The target was a COX assembly mitochondrial protein from Streptophyta.

Target sequence: MDLGRAREEILRKKEEEALRSKMKARALKECKTTLTAFAECARGRTISVVWACKAQSREMNECLHQYTNDEVFEQQKQDYMNQRRAQNESE

Starting nanobody, numbered sequentially along the chain: EVQLVESGGGLVQTGDSLRLSCAASGSLSGIYNMAWFRQAPGKQRELVARVYFDGGTKYADFAKVRFTISRDTAKQTVYLQMSSLRPEDTAVYYCAVEVLVSSYWGQGTQVTVSS

Co-folded model of the target and the binder:
């Protein structure tokens, strides 16, 4: 008796690395505006970046974390595994 | 290369306090965040608290009242003071250093809170 439940699928390390790279690339694309704003603020600054660019840094970090958090990755992983499962079943 | 070492975990009773520490070795620029995450058995890893390079903080809702994050930039060290611990706080606690989209993780320290 299988208890009515399929075995949990395993994500290979190579697949996980590819998904993480894709997630990071999306984050950089979606957050280009805030990344550019921080970079422009930080241009020519050293120690003063800590106080002078607080707002730009916070906006950049908030944007990046929106696309790189574990919830986003887990959803991306589930979508990938569902697609892989459907592809395997049609073959 | 960045290596992170967590310490301070252990077995405690409901209502106890614990202070976690995490030291980052290696060369870090002055523009990085440090954070604590936790993962309970069978659950997704979740943010506990983050301290930004400018000293600002962000807390998960469950941590806002009972936990305090702080950092010592000169030592490249982050701390998590946990108070009024509850059994649901039982988890492996992970330290992270965040540089843009990249995260570097420690091995984790176990915190177990008995009822």
């Amino acid at each position: 008796m299988d208890l009515g439940r399929a075995r949990e699928e395993i994500l290979r390390k190579k697949e996980e690395e590819a998904l993480r790279s894709k997630m990071k690339a999306r984050a950089l694309k979606e957050c280009k505006t805030t990344l550019t704003a921080f970079a422009e603020c930080a241009r020519g600054r050293t120690i003063s970046v800590v106080w002078a660019c607080k707002a730009q840094s916070r906006e950049m970090n908030e944007c990046l974390h929106q696309y790189t958090n574990d919830e986003v990755f887990e959803q991306q992983k589930q979508d990938y595994m569902n697609q892989r499962r459907a592809q395997n079943e049609s073959e | 290369e960045v290596q992170l070492v967590e310490s301070g975990g252990g077995l405690v009773q409901t209502g106890d306090s614990l202070r976690l520490s995490c030291a980052a070795s290696g060369s870090l620029s002055g523009i990085y965040n440090m954070a604590w995450f936790r993962q309970a058995p069978g659950k997704q890893r979740e943010l506990v608290a983050r301290v930004y390079f400018d000293g600002g903080t962000k807390y998960a809702d469950f941590a806002k009242v009972r936990f305090t994050i702080s950092r010592d930039t000169a030592k490249q060290t982050v701390y998590l003071q946990m108070s009024s611990l509850r059994p649901e706080d039982t988890a492996v606690y992970y330290c992270a250093v965040e540089v843009l989209v990249s995260s570097y993780w420690g091995q984790g320290t176990q915190v177990t809170v008995s009822s």

Every structure and every change in binding described here came from a computational model that scored predicted interfaces, and none was measured.

## Variant 1: S29G/I31F/D54E

We begin with S29G/I31F/D54E, which was superior to the starting nanobody by the score and became the running best. In CDR1, I31 had rested against the target's F38, and the larger phenylalanine reached V49 as well, plausibly covering more of that hydrophobic patch. In CDR2, E54 still lay against target K54 but lacked the salt bridge that D54 had made to target R58. Position 29 had no lasting contact either way.

Elsewhere, the binder's R45 no longer sat near the like charge of target R20, and its F53 lost touch with target V50. With the swaps made together, we cannot credit any one of them.

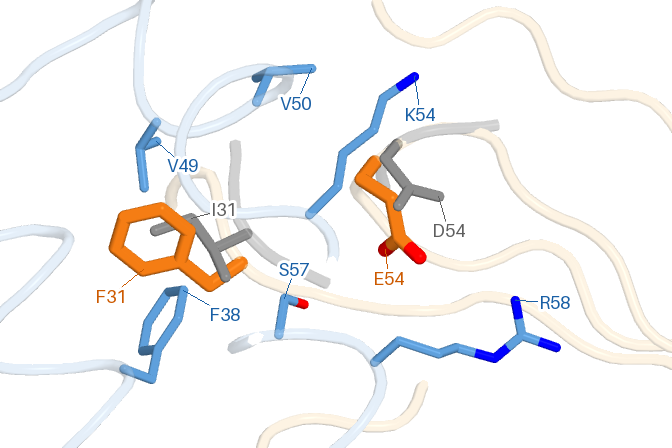
The binder's D54E and I31F are shown near target F38, V49, K54 and R58, with old side chains gray, new ones orange and target residues blue. Here and below, any dashes link polar atoms that lie close in one sampled model; some don't hold up in repeat predictions, and the text doesn't count them.

## Variant 2: F31Y/L100F

By the score, F31Y/L100F was superior, and it took over as the running best. Y31 kept the contacts with target F38 and V49. In CDR3, L100 had leaned on target M60 and L64, and F100 extended that to L35, as one might expect of a broad ring on a nonpolar helix face. The binder's E54 also gained a salt bridge to target R58. The added packing was an attractive explanation, although neither swap was isolated.

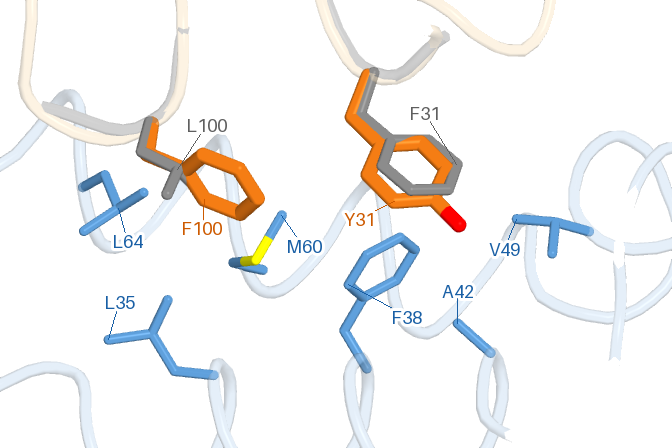
L100F and F31Y are shown with target L35, F38, V49, M60 and L64.

## Variant 3: Y31F/Y52E/V101Y

Y31F/Y52E/V101Y came out far inferior by the score. The model could not place it confidently, so we can only ask what was disturbed. Besides Y31, it altered Y52 in CDR2, which had lain against target R58 and N61 and hydrogen-bonded to E62, and V101 in CDR3, which had nestled against target K24, L28 and T68.

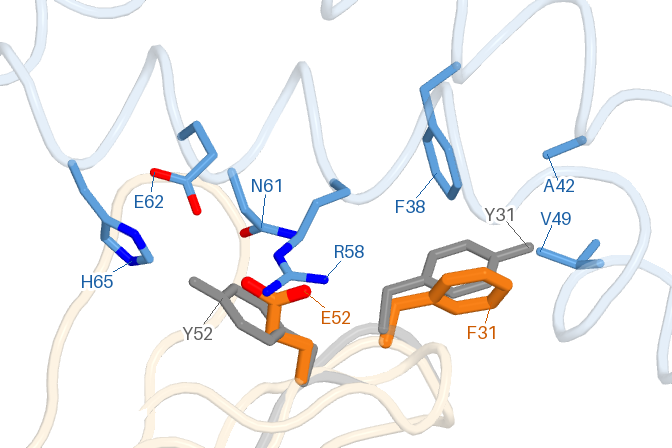
Y31F and Y52E, laid onto the earlier design's pose, are shown near target F38, V49, R58, N61 and E62.

## Variant 4: Y52R/E54S

The score put Y52R/E54S far below the running best, and no reliable pose emerged. Arginine could in principle have paired with target E62, but it also brought positive charge toward target R58. Serine, meanwhile, gave up the charge that E54 had offered that same R58. Either swap could have been responsible.

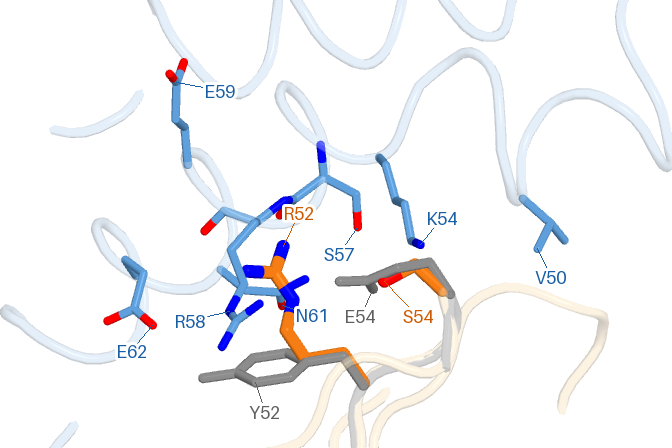
Y52R and E54S, laid onto the earlier design's pose, are shown near target K54, R58, N61 and E62.

## Variant 5: Y52W

On its own, Y52W was far inferior by the score and left the binder's placement uncertain. Tryptophan is aromatic too, but it is bulkier and has no hydroxyl. That suggested the site by target R58, N61 and E62 needed tyrosine's particular shape, its hydrogen bond, or both.

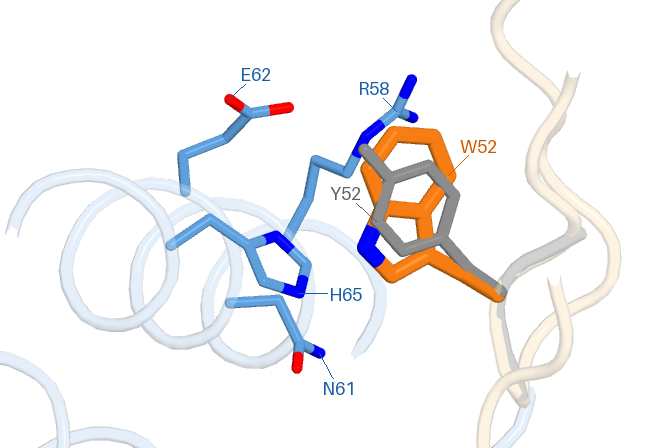
Y52W, laid onto the earlier design's pose, is shown with target R58, N61, E62 and H65.

## Variant 6: F53I/E54D

With F53I/E54D, the design was far inferior by the score, and the model settled on no convincing pose. In the running best, the CDR2 residue F53 touched target F38, V49, V50 and S57. A smaller, branched isoleucine may not have spanned that surface, although the shortened acid next door could also have contributed.

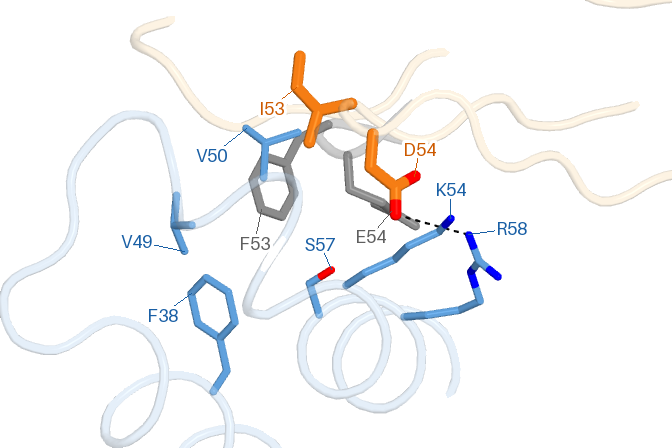
E54D and F53I are shown with target F38, V49, V50, K54, S57 and R58.

## Variant 7: E54D/S102F

E54D/S102F proved far inferior by the score, without a dependable pose. S102, in CDR3, had only grazed target K24. Phenylalanine put a bulky, uncharged ring by that lysine, while aspartate shortened the reach toward target K54 and R58. Their effects could not be separated.

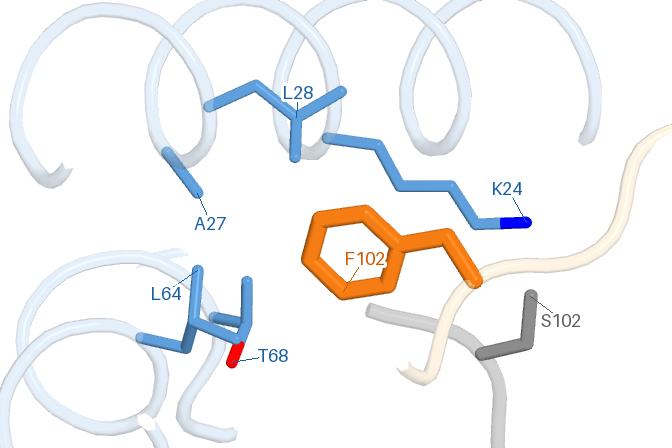
S102F is shown near target K24, A27, L28, L64 and T68.

## Variant 8: Y52E

Taken alone, Y52E was far inferior by the score and gave no trustworthy pose. An acid might seem a good partner for target R58, but it removed the ring and put negative charge near target E62, the tyrosine's hydrogen-bond partner. This swap could by itself have accounted for variant 3.

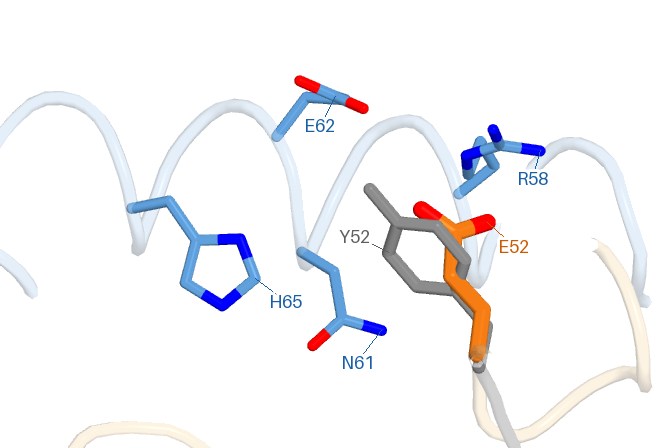
Y52E, laid onto the earlier design's pose, is shown with target R58, N61, E62 and H65.

## Variant 9: N33D/F53G/E54D

The score rated N33D/F53G/E54D far inferior, and the binding mode was unresolved. N33, in CDR1, had hydrogen-bonded to target N61, and aspartate lacks its donor group. Glycine removed the whole F53 ring, and the acid at 54 was shortened. Any of these might have mattered.

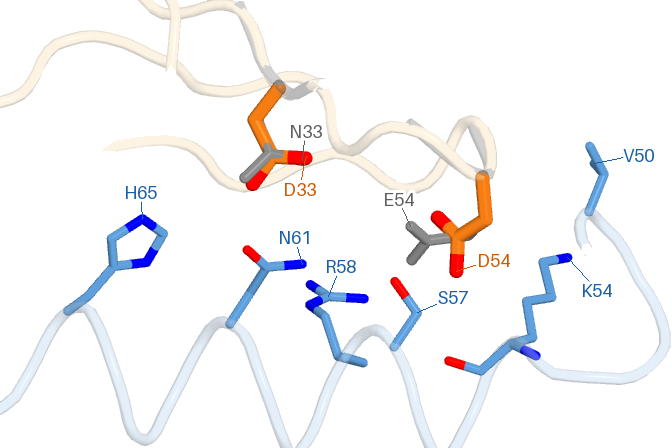
E54D and N33D, laid onto the earlier design's pose, are shown near target K54, R58, N61 and H65.

## Variant 10: Y31V/E54V

Y31V/E54V was far inferior by the score, and the model had no confidence in its placement. Valine offered less surface than Y31 had to target F38 and V49, and none of E54's negative charge to target K54 and R58. Both losses were plausible causes.

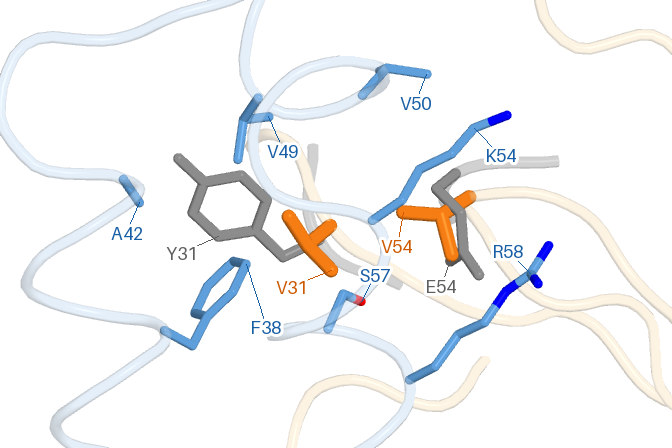
E54V and Y31V are shown with target F38, V49, K54 and R58.

## Variant 11: S102D

S102D was superior by the score and became the running best. Where serine had merely brushed target K24, aspartate formed a salt bridge with it. Because this was a lone swap, the gain belonged to it, most likely through turning a marginal contact into a charge pair.

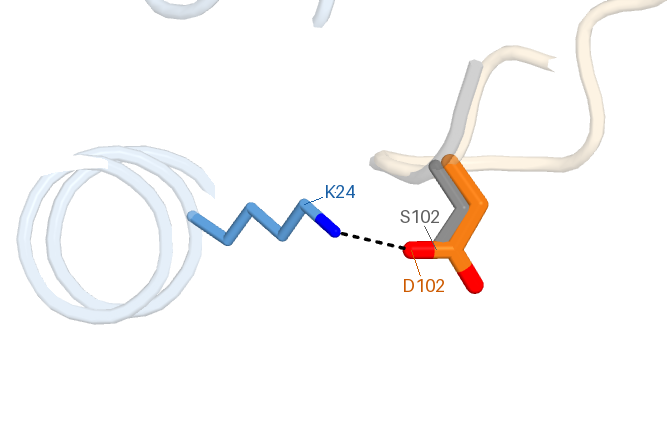
S102D is shown beside target K24.

## Variant 12: V101Y

Next came V101Y, far inferior by the score. Valine had fitted against target K24, L28 and T68, whereas tyrosine kept K24 and L28 but lost T68. Here a larger side chain reached less of the target, which suggested a spot better suited to something compact.

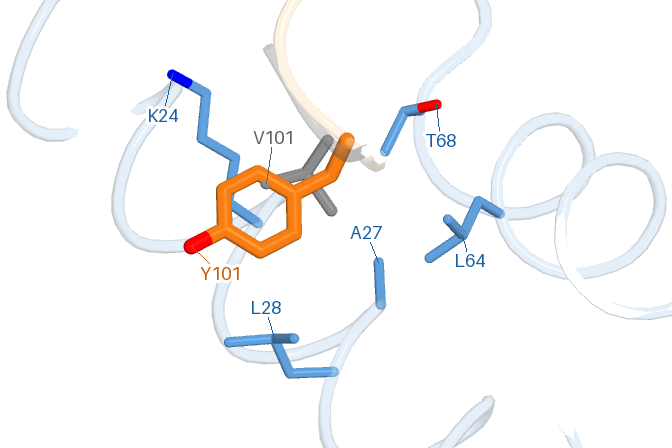
V101Y is shown with target K24, A27, L28, L64 and T68.

## Variant 13: Y31G

By the score, Y31G was inferior to the running best. Tyrosine had covered target F38 and V49, and glycine made no lasting contact at all. The simplest reading was that the ring's packing contributed to predicted binding, though the model could still place the binder without it.

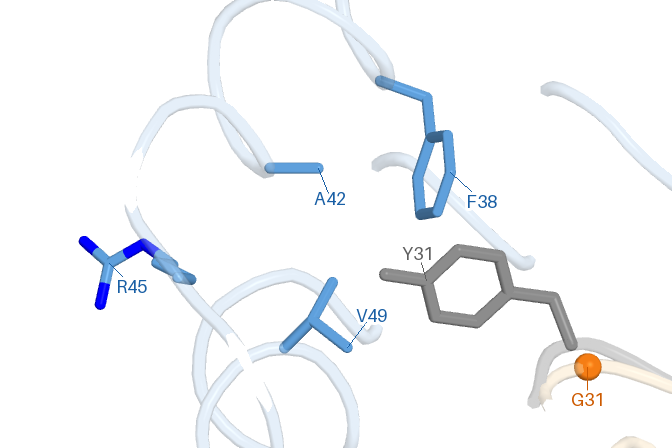
Y31G is shown near the target's F38, A42, R45 and V49.

## Variant 14: Y31F/E54D

The conservative pair Y31F/E54D was inferior by the score. F31 touched target F38 and V49 just as Y31 had. In the running best, E54 now lay against target V50 and K54, and the shorter aspartate kept only K54. That lost reach may have mattered, but so might the missing hydroxyl at 31.

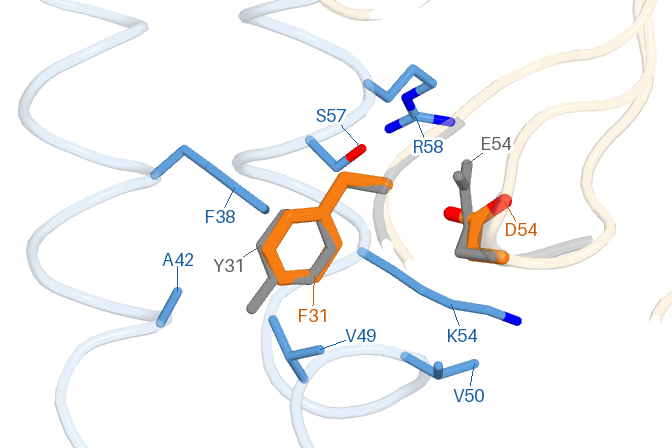
E54D and Y31F are shown with target F38, V49, V50, K54 and R58.

## Variant 15: Y52R

As a single swap, Y52R was far inferior by the score, with no credible pose. Arginine is long and can donate hydrogen bonds, yet it did not stand in for tyrosine at target R58, N61 and E62. Alongside the tryptophan and glutamate results, this pointed to a need for tyrosine's combination of ring and hydroxyl.

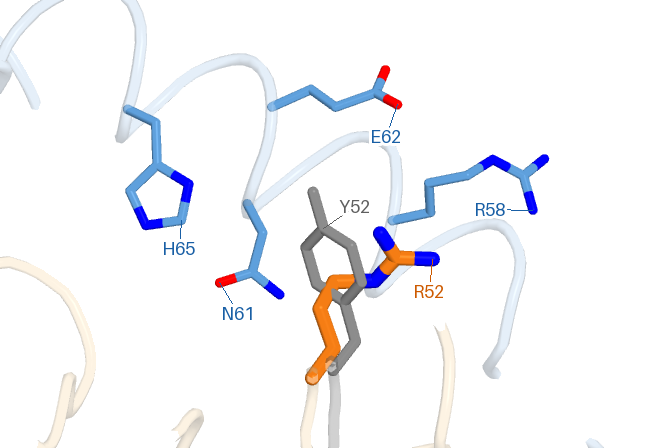
Y52R is shown with target R58, N61, E62 and H65.

## Variant 16: G56L

The score judged G56L inferior. At this CDR2 position, leucine only skimmed target R58, as glycine had, but contacts around it shifted. The binder's Y52 traded target R58 for H65, its E54 gained a hydrogen bond to target S57, and its V101 lost target T68. Perhaps the added bulk nudged the binder out of its fit.

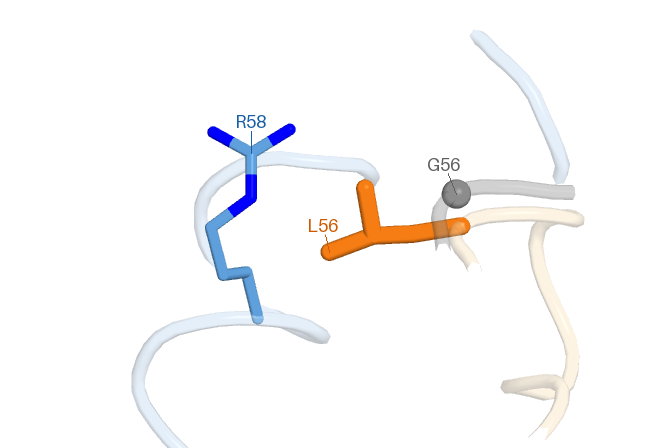
G56L is shown beside target R58.

## Variant 17: Y31F/F53G/D102F

Y31F/F53G/D102F turned out far inferior by the score and could not be placed with confidence. Besides dropping the hydroxyl at 31, it removed the F53 ring from the target's F38, V49 and V50 patch and the acid that had paired with target K24. We cannot apportion the damage.

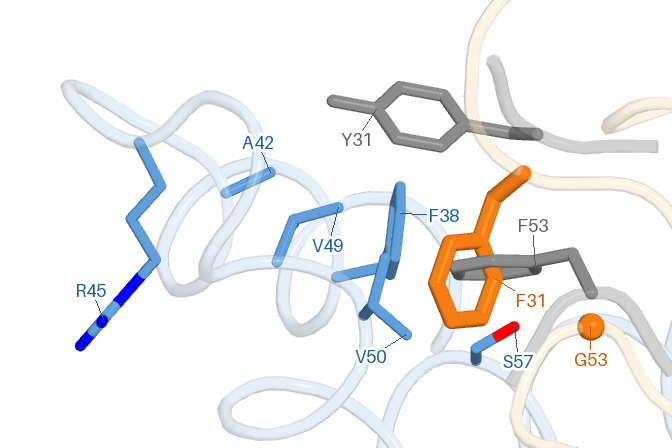
Y31F and F53G are shown with target F38, V49, V50 and S57.

## Variant 18: Y52R/F53M/F100D

For Y52R/F53M/F100D, the verdict was far inferior by the score, with no secure pose. Flexible methionine replaced the F53 ring, and aspartate brought a charge to the nonpolar target residues L35, M60 and L64. Since Y52R alone had already been so costly, we learned little about those two swaps.

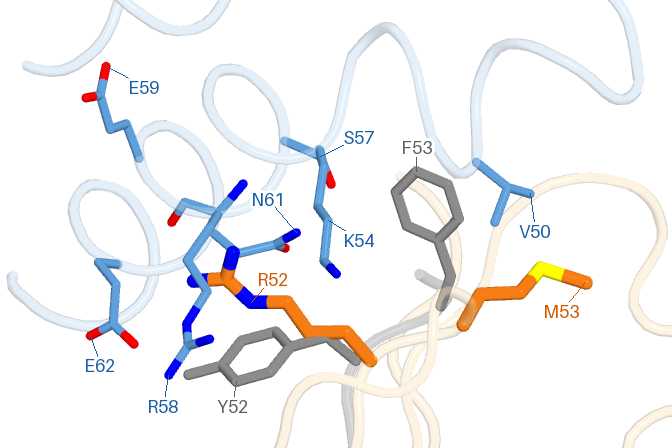
Y52R and F53M, laid onto the earlier design's pose, are shown near target V50, S57, R58, N61 and E62.

## Variant 19: Y31G/E54D

Y31G/E54D was far inferior by the score. G31 lost the packing on target F38 and V49. D54, however, kept target V50 and K54 and added a salt bridge to R58, while the binder's V101 gained target L64. The drop exceeded that of Y31G alone, which implicated E54D in this setting, although the contacts did not explain why.

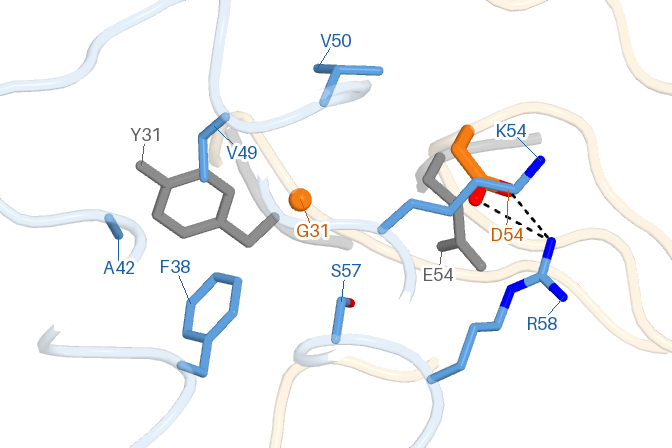
E54D and Y31G are shown with target F38, V49, V50, K54 and R58.

## What the target wants

The best design overall was variant 11, which carried S29G/I31Y/D54E/L100F/S102D relative to the start. It was far superior to the starting nanobody by the score, and its predicted interface was moderately confident.

Final sequence: EVQLVESGGGLVQTGDSLRLSCAASGSLGGYYNMAWFRQAPGKQRELVARVYFEGGTKYADFAKVRFTISRDTAKQTVYLQMSSLRPEDTAVYYCAVEVFVDSYWGQGTQVTVSS

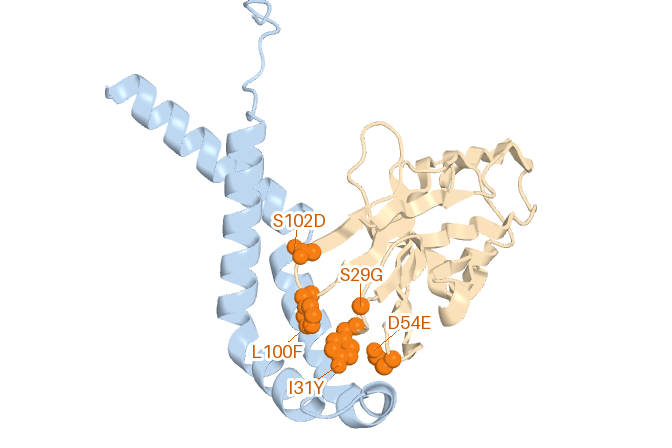
The whole final complex is shown with the target pale blue, the binder pale orange and the side chains that differ from the start as orange spheres.

So what did the predictions favor? On the target's hydrophobic surfaces, they favored aromatic binder residues: Y31 and F53 against the patch around F38 and V49, and F100 against L35, M60 and L64. The evidence was most direct for position 31, since 53 and 100 only changed alongside other swaps.

Among the polar contacts, they favored the binder's Y52 at target R58, N61 and E62, and its D102 opposite target K24. They also leaned toward glutamate at binder position 54, near target V50 and K54. Supporting contacts, none tested alone, joined binder N33 to target N61, binder R50 and E98 to target H65, binder K58 to target E62, and the framework's R45 to target D70.

The predictions argued against replacing Y52, stripping the ring from position 31, or adding bulk at V101 or G56. They favored larger side chains only where there seemed to be hydrophobic surface left to cover, and an extra salt bridge did not always mean a better design.